The target is a thioesterase superfamily protein from Bacteroidota: MPQSFNLEKLNKMCKNTMMEHLGIEFTEVSEGRLVAKMPIDERTIQPMKRLHGGATMALAESVGSAGSLTLVDPTKYAVLGVEISGSHVGATSGDFVIATGTIQHQGKTSHVWEIRVEDKNGKLISICRLTNRIIPIKSEK

The starting binder is a nanobody, numbered sequentially along its chain: QVQLVETGGGLVQPGGSLRLSCTASGFPVSLSIMTWYRQAPGKQRELVAVIVAVLDETNYTDSVRGRFTISRDNTKNMVYLQMNSLKPEDTAVYYCNVFGSDSWGQGTQVTVSS

Folding the sequences together gives this model.
């Protein structure tokens, strides 16, 4: 019997991973939509002390990959990232960003997510797209 | 380097029980999708059980559901398969594996016969 995902389960998955190390926390979950926040501090800044574009991509990847996990039976299918792209279009002086992922294509073997990364005031910082492959866990010859 | 060592197989009568162990090294079981497969002579390797460690979610092939239980010990980095109510058709070499790896251990033989 599949279990519903909730925020507690999603955030427990972050333990002992890059997501925990970067301070990523999931804050909202619903069908086809997932929201997380990430701090802007010594964990996620680049040498000029601004939010690192790579950390932003890690946030977006985390949202889309966890998002796909909420849409499959995780005992039957694994979710693997295939491609992520993003445009860093804004800057913020705030101390965190919010990533909102929405499913754009939910196929049997692939999912495509849009992830919008915004500051606390709703300013667009980055717009990303993630393609995941949905792979059966069962090994085939 | 991923290594998996299966132990605990043996000869058992129908209706009996065995507990298989899988010692894993080179990766943390606690963050992995761990599996048990079996292969009978002349047959293809088949998935028997799955545990998604971070979620504590398990699943089984229909022929063993209710009789077999997959579990793990994260401290020892081990995975187990408790096999109850064994039947002759459970006779096979049993392998553990981790999703994403093409490295296989030698397996452990389970033989169920009177």
């Amino acid at each position: 019997m599949p279990q519903s995902f909730n925020l507690e389960k999603l955030n427990k998955m972050c333990k002992n991973t890059m997501m925990e190390h970067l301070g990523i926390e999931f804050t909202e979950v619903s069908e086809g939509r997932l929201v997380a926040k990430m701090p802007i501090d010594e964990r996620t800044i680049q040498p000029m002390k601004r939010l690192h574009g790579g950390a932003t991509m890690a946030l977006a990847e985390s949202v889309g990959s966890a998002g796909s996990l909420t849409l499959v039976d995780p005992t039957k299918y694994a979710v693997l990232g295939v491609e992520i792209s993003g445009s860093h279009v804004g800057a913020t002086s705030g101390d965190f960003v919010i990533a909102t992922g929405t499913i754009q294509h939910q196929g049997k073997t692939s999912h495509v997510w849009e992830i919008r990364v915004e500051d606390k005031n709703g300013k667009l910082i980055s717009i990303c797209r993630l393609t995941n492959r949905i792979i059966p866990i069962k090994s085939e010859k | 380097q991923v290594q998996l060592v299966e132990t605990g197989g043996g000869l058992v009568q129908p209706g009996g029980s065995l507990r298989l162990s899988c010692t894993a090294s080179g990766f943390p079981v606690s963050l992995s999708i761990m599996t048990w497969y079996r292969q009978a002579p002349g047959k293809q390797r088949e998935l028997v059980a799955v545990i998604v460690a971070v979620l504590d979610e398990t699943n089984y092939t229909d022929s063993v559901r209710g009789r077999f239980t997959i579990s793990r010990d994260n401290t020892k980095n081990m995975v187990y398969l408790q096999m109850n109510s064994l039947k002759p058709e459970d006779t096979a070499v049993y392998y553990c594996n981790v999703f994403g790896s093409d490295s296989w251990g030698q397996g452990t033989q389970v033989t169920v016969s009177s």

All structures and binding outcomes described here are computed predictions, not measurements.

The first mutant, L31Y+I33L+V50P, is a far poorer predicted binder than the starting design. Before the edits, binder I33 in CDR1 rests against target I137, while binder L31 and V50 only graze target N16 and T75, respectively. The mutant cannot be placed reliably on the target. Proline may distort the strand leading into CDR2, or leucine may fit target I137 less well, but simultaneous edits cannot be judged separately.

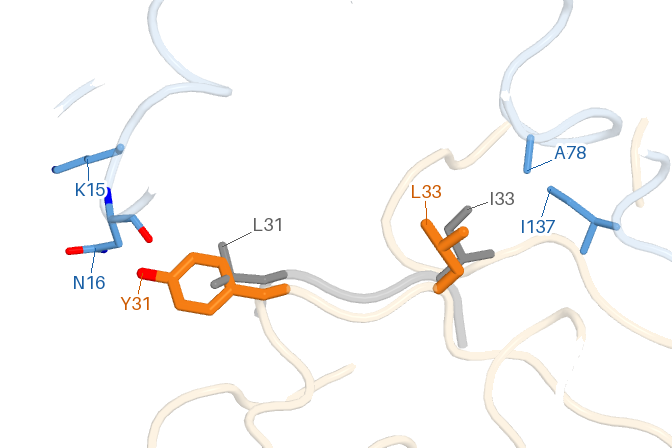
I33L and L31Y are overlaid on the earlier pose near target K15, N16, A78 and I137, with old side chains gray, new ones orange and target residues blue. Here and below, any dashes link polar atoms that lie close in one sampled model; the discussion ignores those that don't recur across predictions.

With V54Y, computed binding goes up. Valine at this CDR2 position scarcely reaches M13, on a target helix, whereas tyrosine packs against it. Aromatic rings pair well with methionine's flexible, sulfur-containing side chain, which probably explains the gain. This mutant becomes the running best.

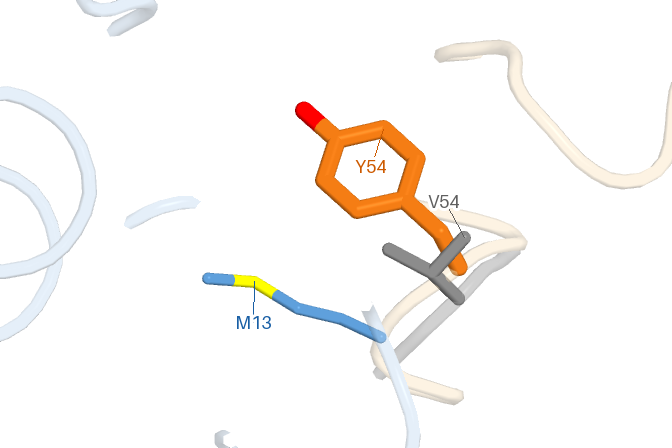
V54Y is shown beside target M13.

L31A+Y54E+N59M brings a large predicted loss. In the running best, binder L31 skims target K15, N16 and T17, binder Y54 covers target M13, and binder N59 both packs against and hydrogen-bonds to target T75. No dependable pose emerges for the mutant. Glutamate is a poor partner for methionine, and methionine lacks asparagine's hydrogen-bonding amide, so either CDR2 edit could contribute.

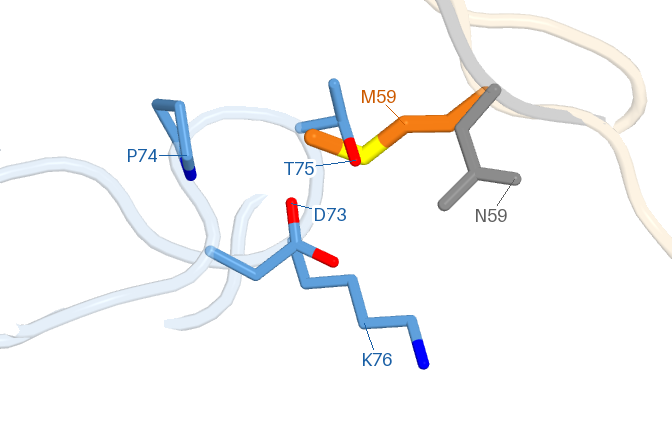
N59M is overlaid on the earlier pose beside target D73, P74, T75 and K76.

For D56W+T58W+F99W, predicted affinity is much lower. Binder D56 and T58 lie at the fringe, brushing target K12 and T75, but F99 in CDR3 sits on a hydrophobic patch formed by target A78, I135 and I137. The mutant's placement is uncertain. Tryptophan may be too bulky where phenylalanine already fits, although the two new rings in CDR2 could also be responsible.

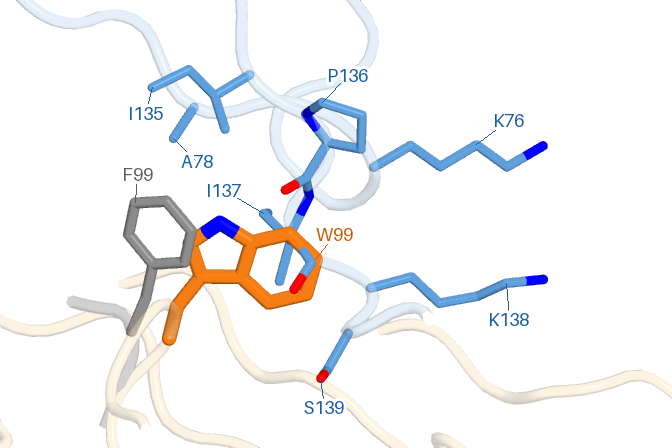
F99W is overlaid on the earlier pose among target K76, A78 and I135 through S139.

V52G is predicted to diminish binding sharply. Binder V52 packs against T75 in a target loop, and with glycine there the complex has no convincing arrangement. Because this edit stands alone, it shows that the position matters. Removing the branched side chain probably costs the contact and may also loosen CDR2.

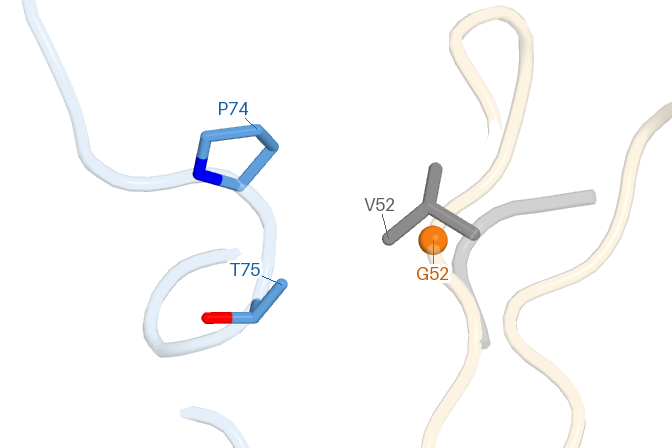
V52G is shown with target P74 and T75.

A53I leaves computed binding about the same. Neither alanine nor isoleucine keeps a contact with the target, which may be why the extra bulk is tolerated right beside the sensitive binder position 52. The running best still carries only V54Y.

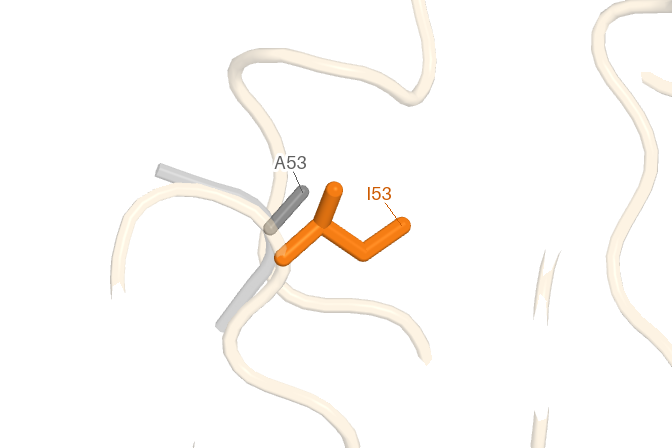
A53I is shown with no target residue close enough to draw.

Computed binding goes down steeply with T35V+V52S. Binder position 35 only grazes target I137 with either side chain, while serine 52 lies against target P74 instead of T75. Contacts shift elsewhere too. Binder Y37 loses its hydrogen bond to the backbone of target S139, and binder L47 trades packing on target K138 for a backbone hydrogen bond to S139. Binder I33 and W104 pick up target A78 and E140, respectively, so new contacts need not mean a better design. Losing valine 52 is a plausible cause, given V52G, but T35V cannot be excluded.

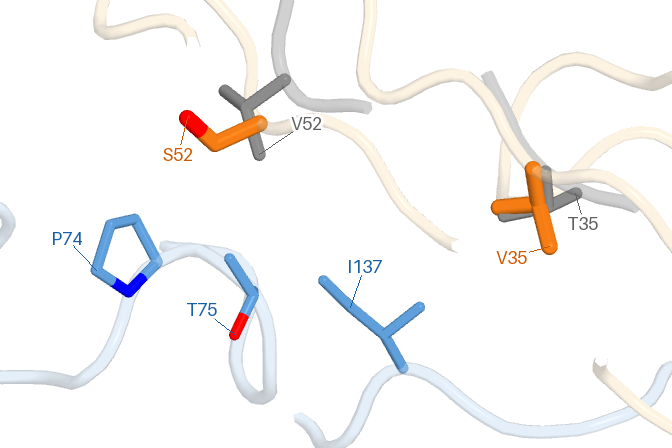
V52S and T35V appear with target P74, T75 and I137.

Predicted affinity is essentially unchanged by E57L. The binder's glutamate forms a salt bridge with target K9, and leucine replaces this with packing against target Q3 and P74. The two kinds of interaction seem roughly interchangeable here, and the edit is not kept.

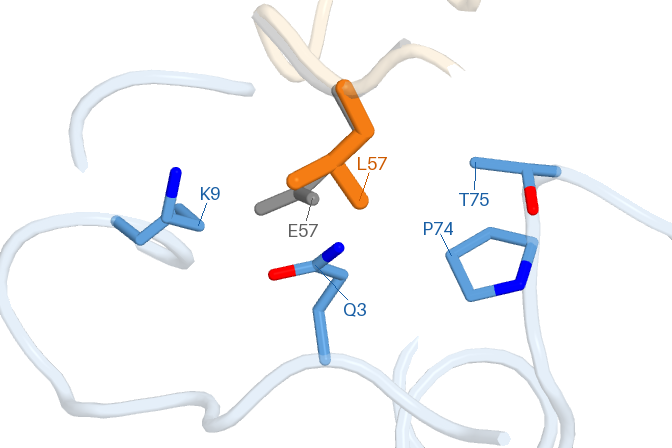
E57L is shown among target Q3, K9, P74 and T75.

Y54L makes a poorer predicted binder. Tyrosine's packing against target M13 dwindles to a glancing touch, much as with the original valine. Hydrophobic character alone is apparently insufficient, and the ring's reach and flat face probably matter.

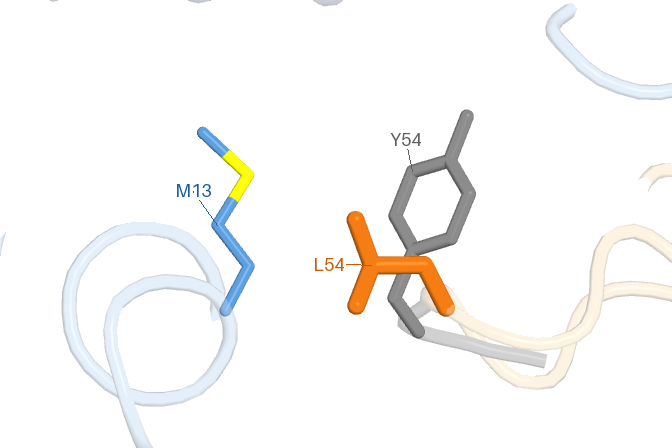
Y54L is shown next to target M13.

The mutant L31V+V50E+D56A has much lower predicted affinity. In the running best, binder L31 and D56 touch the target only lightly, whereas binder V50 packs against target T75. The mutant has no trustworthy pose to inspect. Burying a glutamate at position 50 could be costly, because a charge must shed water to enter an interface, but that edit is not isolated.

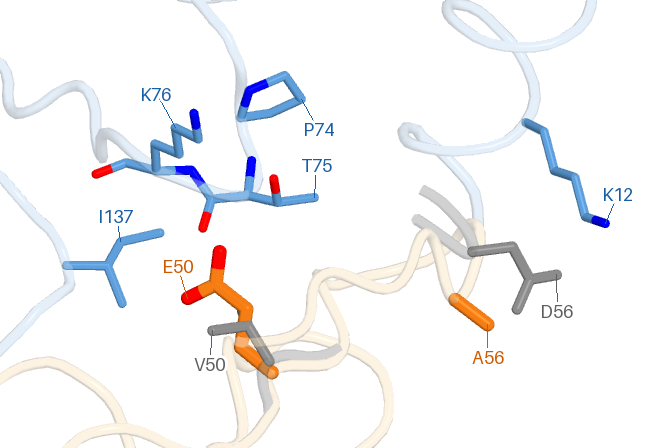
V50E and D56A are overlaid on the earlier pose near target K12, P74, T75, K76 and I137.

V29A+S30G+A53I is predicted to boost binding. None of these binder positions holds a steady target contact before or after, so direct contacts do not explain the result. Elsewhere, binder V50 now packs against target I137, suggesting that the loops settle differently. A53I made little difference alone, so the CDR1 edits probably contribute, by themselves or together with it. All three join V54Y in the running best.

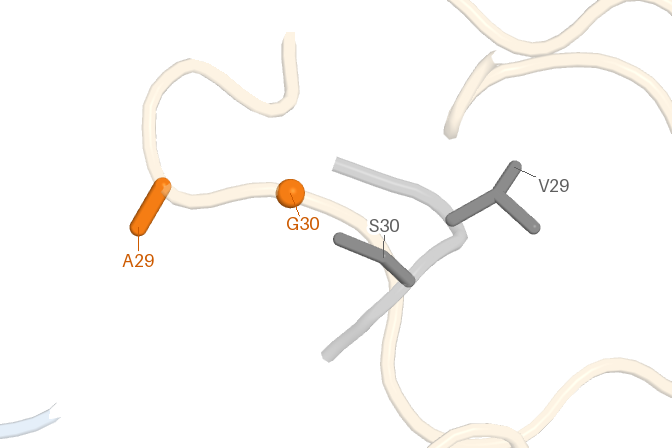
V29A and S30G are shown with the old binder overlaid on the new pose and no target residue near enough to draw.

A29V+I53S gives a predicted loss. It restores the binder's original valine 29 and puts a small polar side chain at 53. Again neither position engages the target steadily, and the contacts offer no explanation. An effect on loop shape is possible, from either edit.

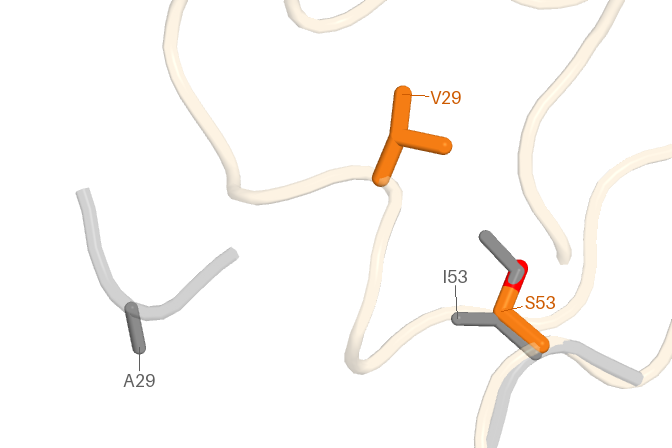
A29V and I53S are shown with the old binder overlaid on the new pose, without any target residue in range.

With I33D+V52L, computed binding goes far down. The edits replace the binder residues that pack against target I137 and T75, and the mutant finds no reliable placement. Aspartate brings a charge to a hydrophobic contact, while leucine is longer than valine and branches differently. Either mismatch might account for the loss.

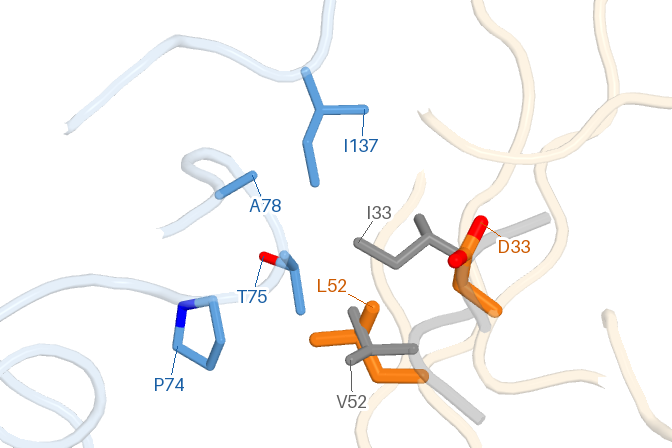
V52L and I33D appear with target P74, T75, A78 and I137.

S32A+E57L yields a better predicted binder. Binder position 32 has no lasting target contact as serine or alanine. Leucine 57 again gives up the salt bridge to target K9, this time lying against target P74 and T75. E57L alone was neutral in an earlier background, so the gain could come from S32A, from a better leucine fit after the intervening edits, or from both. Both edits enter the running best.

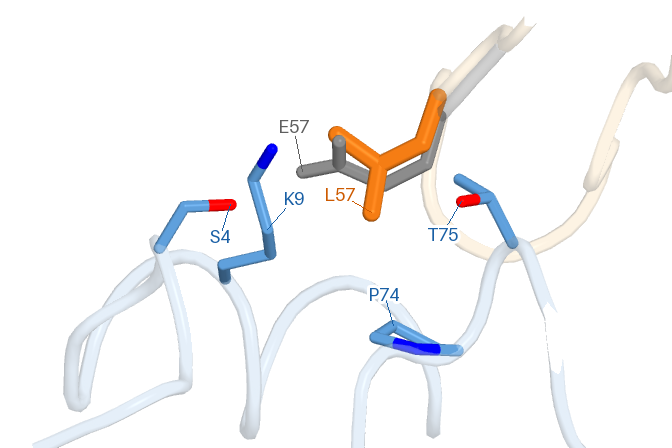
E57L is shown with target S4, K9, P74 and T75.

V50L+Y54A+D102E produces a large predicted loss. Binder L50 keeps the contact with target I137 and adds T75, and binder A54 still meets target M13, though without a ring. In CDR3, D102 forms a salt bridge with target K141, but the longer glutamate holds no steady contact despite its identical charge. Also lost are the hydrogen bond from binder Y37 to the backbone of target S139, the backbone hydrogen bond from binder L55 to target K9, and the salt bridge from binder D56 to target K12. This spread suggests that the binder shifts as a whole, and no single edit can be blamed.

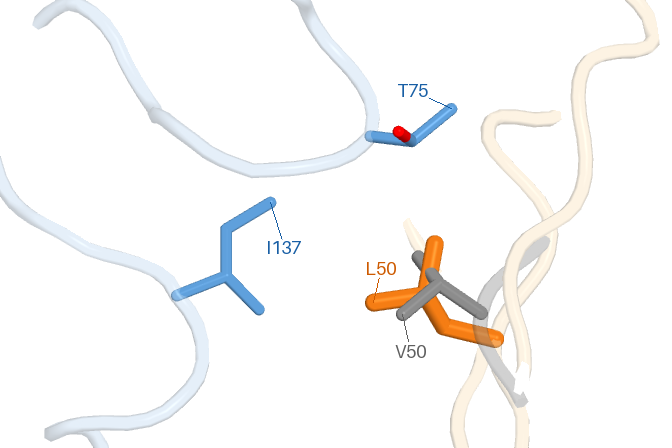
V50L is shown beside target T75 and I137.

The best design overall carries V29A+S30G+S32A+A53I+V54Y+E57L, and its predicted affinity is far higher than that of the start: QVQLVETGGGLVQPGGSLRLSCTASGFPAGLAIMTWYRQAPGKQRELVAVIVIYLDLTNYTDSVRGRFTISRDNTKNMVYLQMNSLKPEDTAVYYCNVFGSDSWGQGTQVTVSS

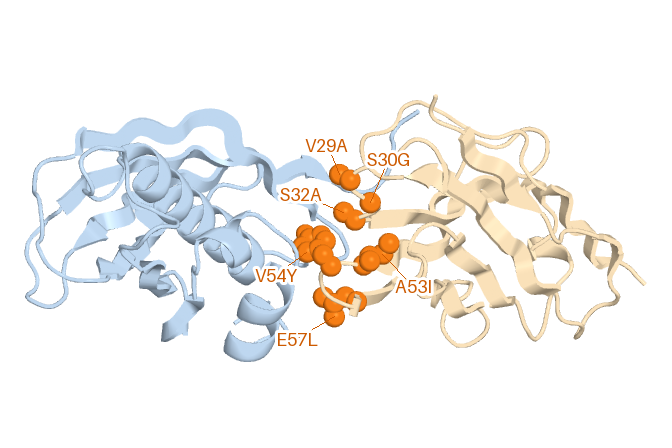
The final complex is shown with the target pale blue, the binder pale orange and side chains that differ from the start as orange spheres.

The predictions favor a binder whose CDR2 spans the target's K9 to M13 helix and its P74 and T75 loop. At the helix, this means an aromatic tyrosine at binder 54 against target M13, with leucine 55 lying across target F5, K9, M13 and P74. At the loop, it means a compact valine at binder 52 and a hydrogen-bonding asparagine at 59, both on target T75. Binder position 57 accepts glutamate or leucine, with leucine in the best design.

Around target I137, the favored design keeps hydrophobic binder residues I33, V50 and F99, while framework Y37 and L47 hold target S139 and K138. Binder aspartates 56 and 102 pair with target K12 and K141. These positions were edited only in combination or not at all, so their individual preferences are less certain.

The predictions argue against glycine at binder 52 and against exchanging the ring at 54 for an aliphatic side chain. More tentatively, they disfavor other replacements at 52, acidic residues at hydrophobic contacts, proline at 50 and several tryptophans at once. Away from the contacts, they favor small residues at binder 29, 30 and 32 together with isoleucine 53, perhaps because these shape the loops that meet the target.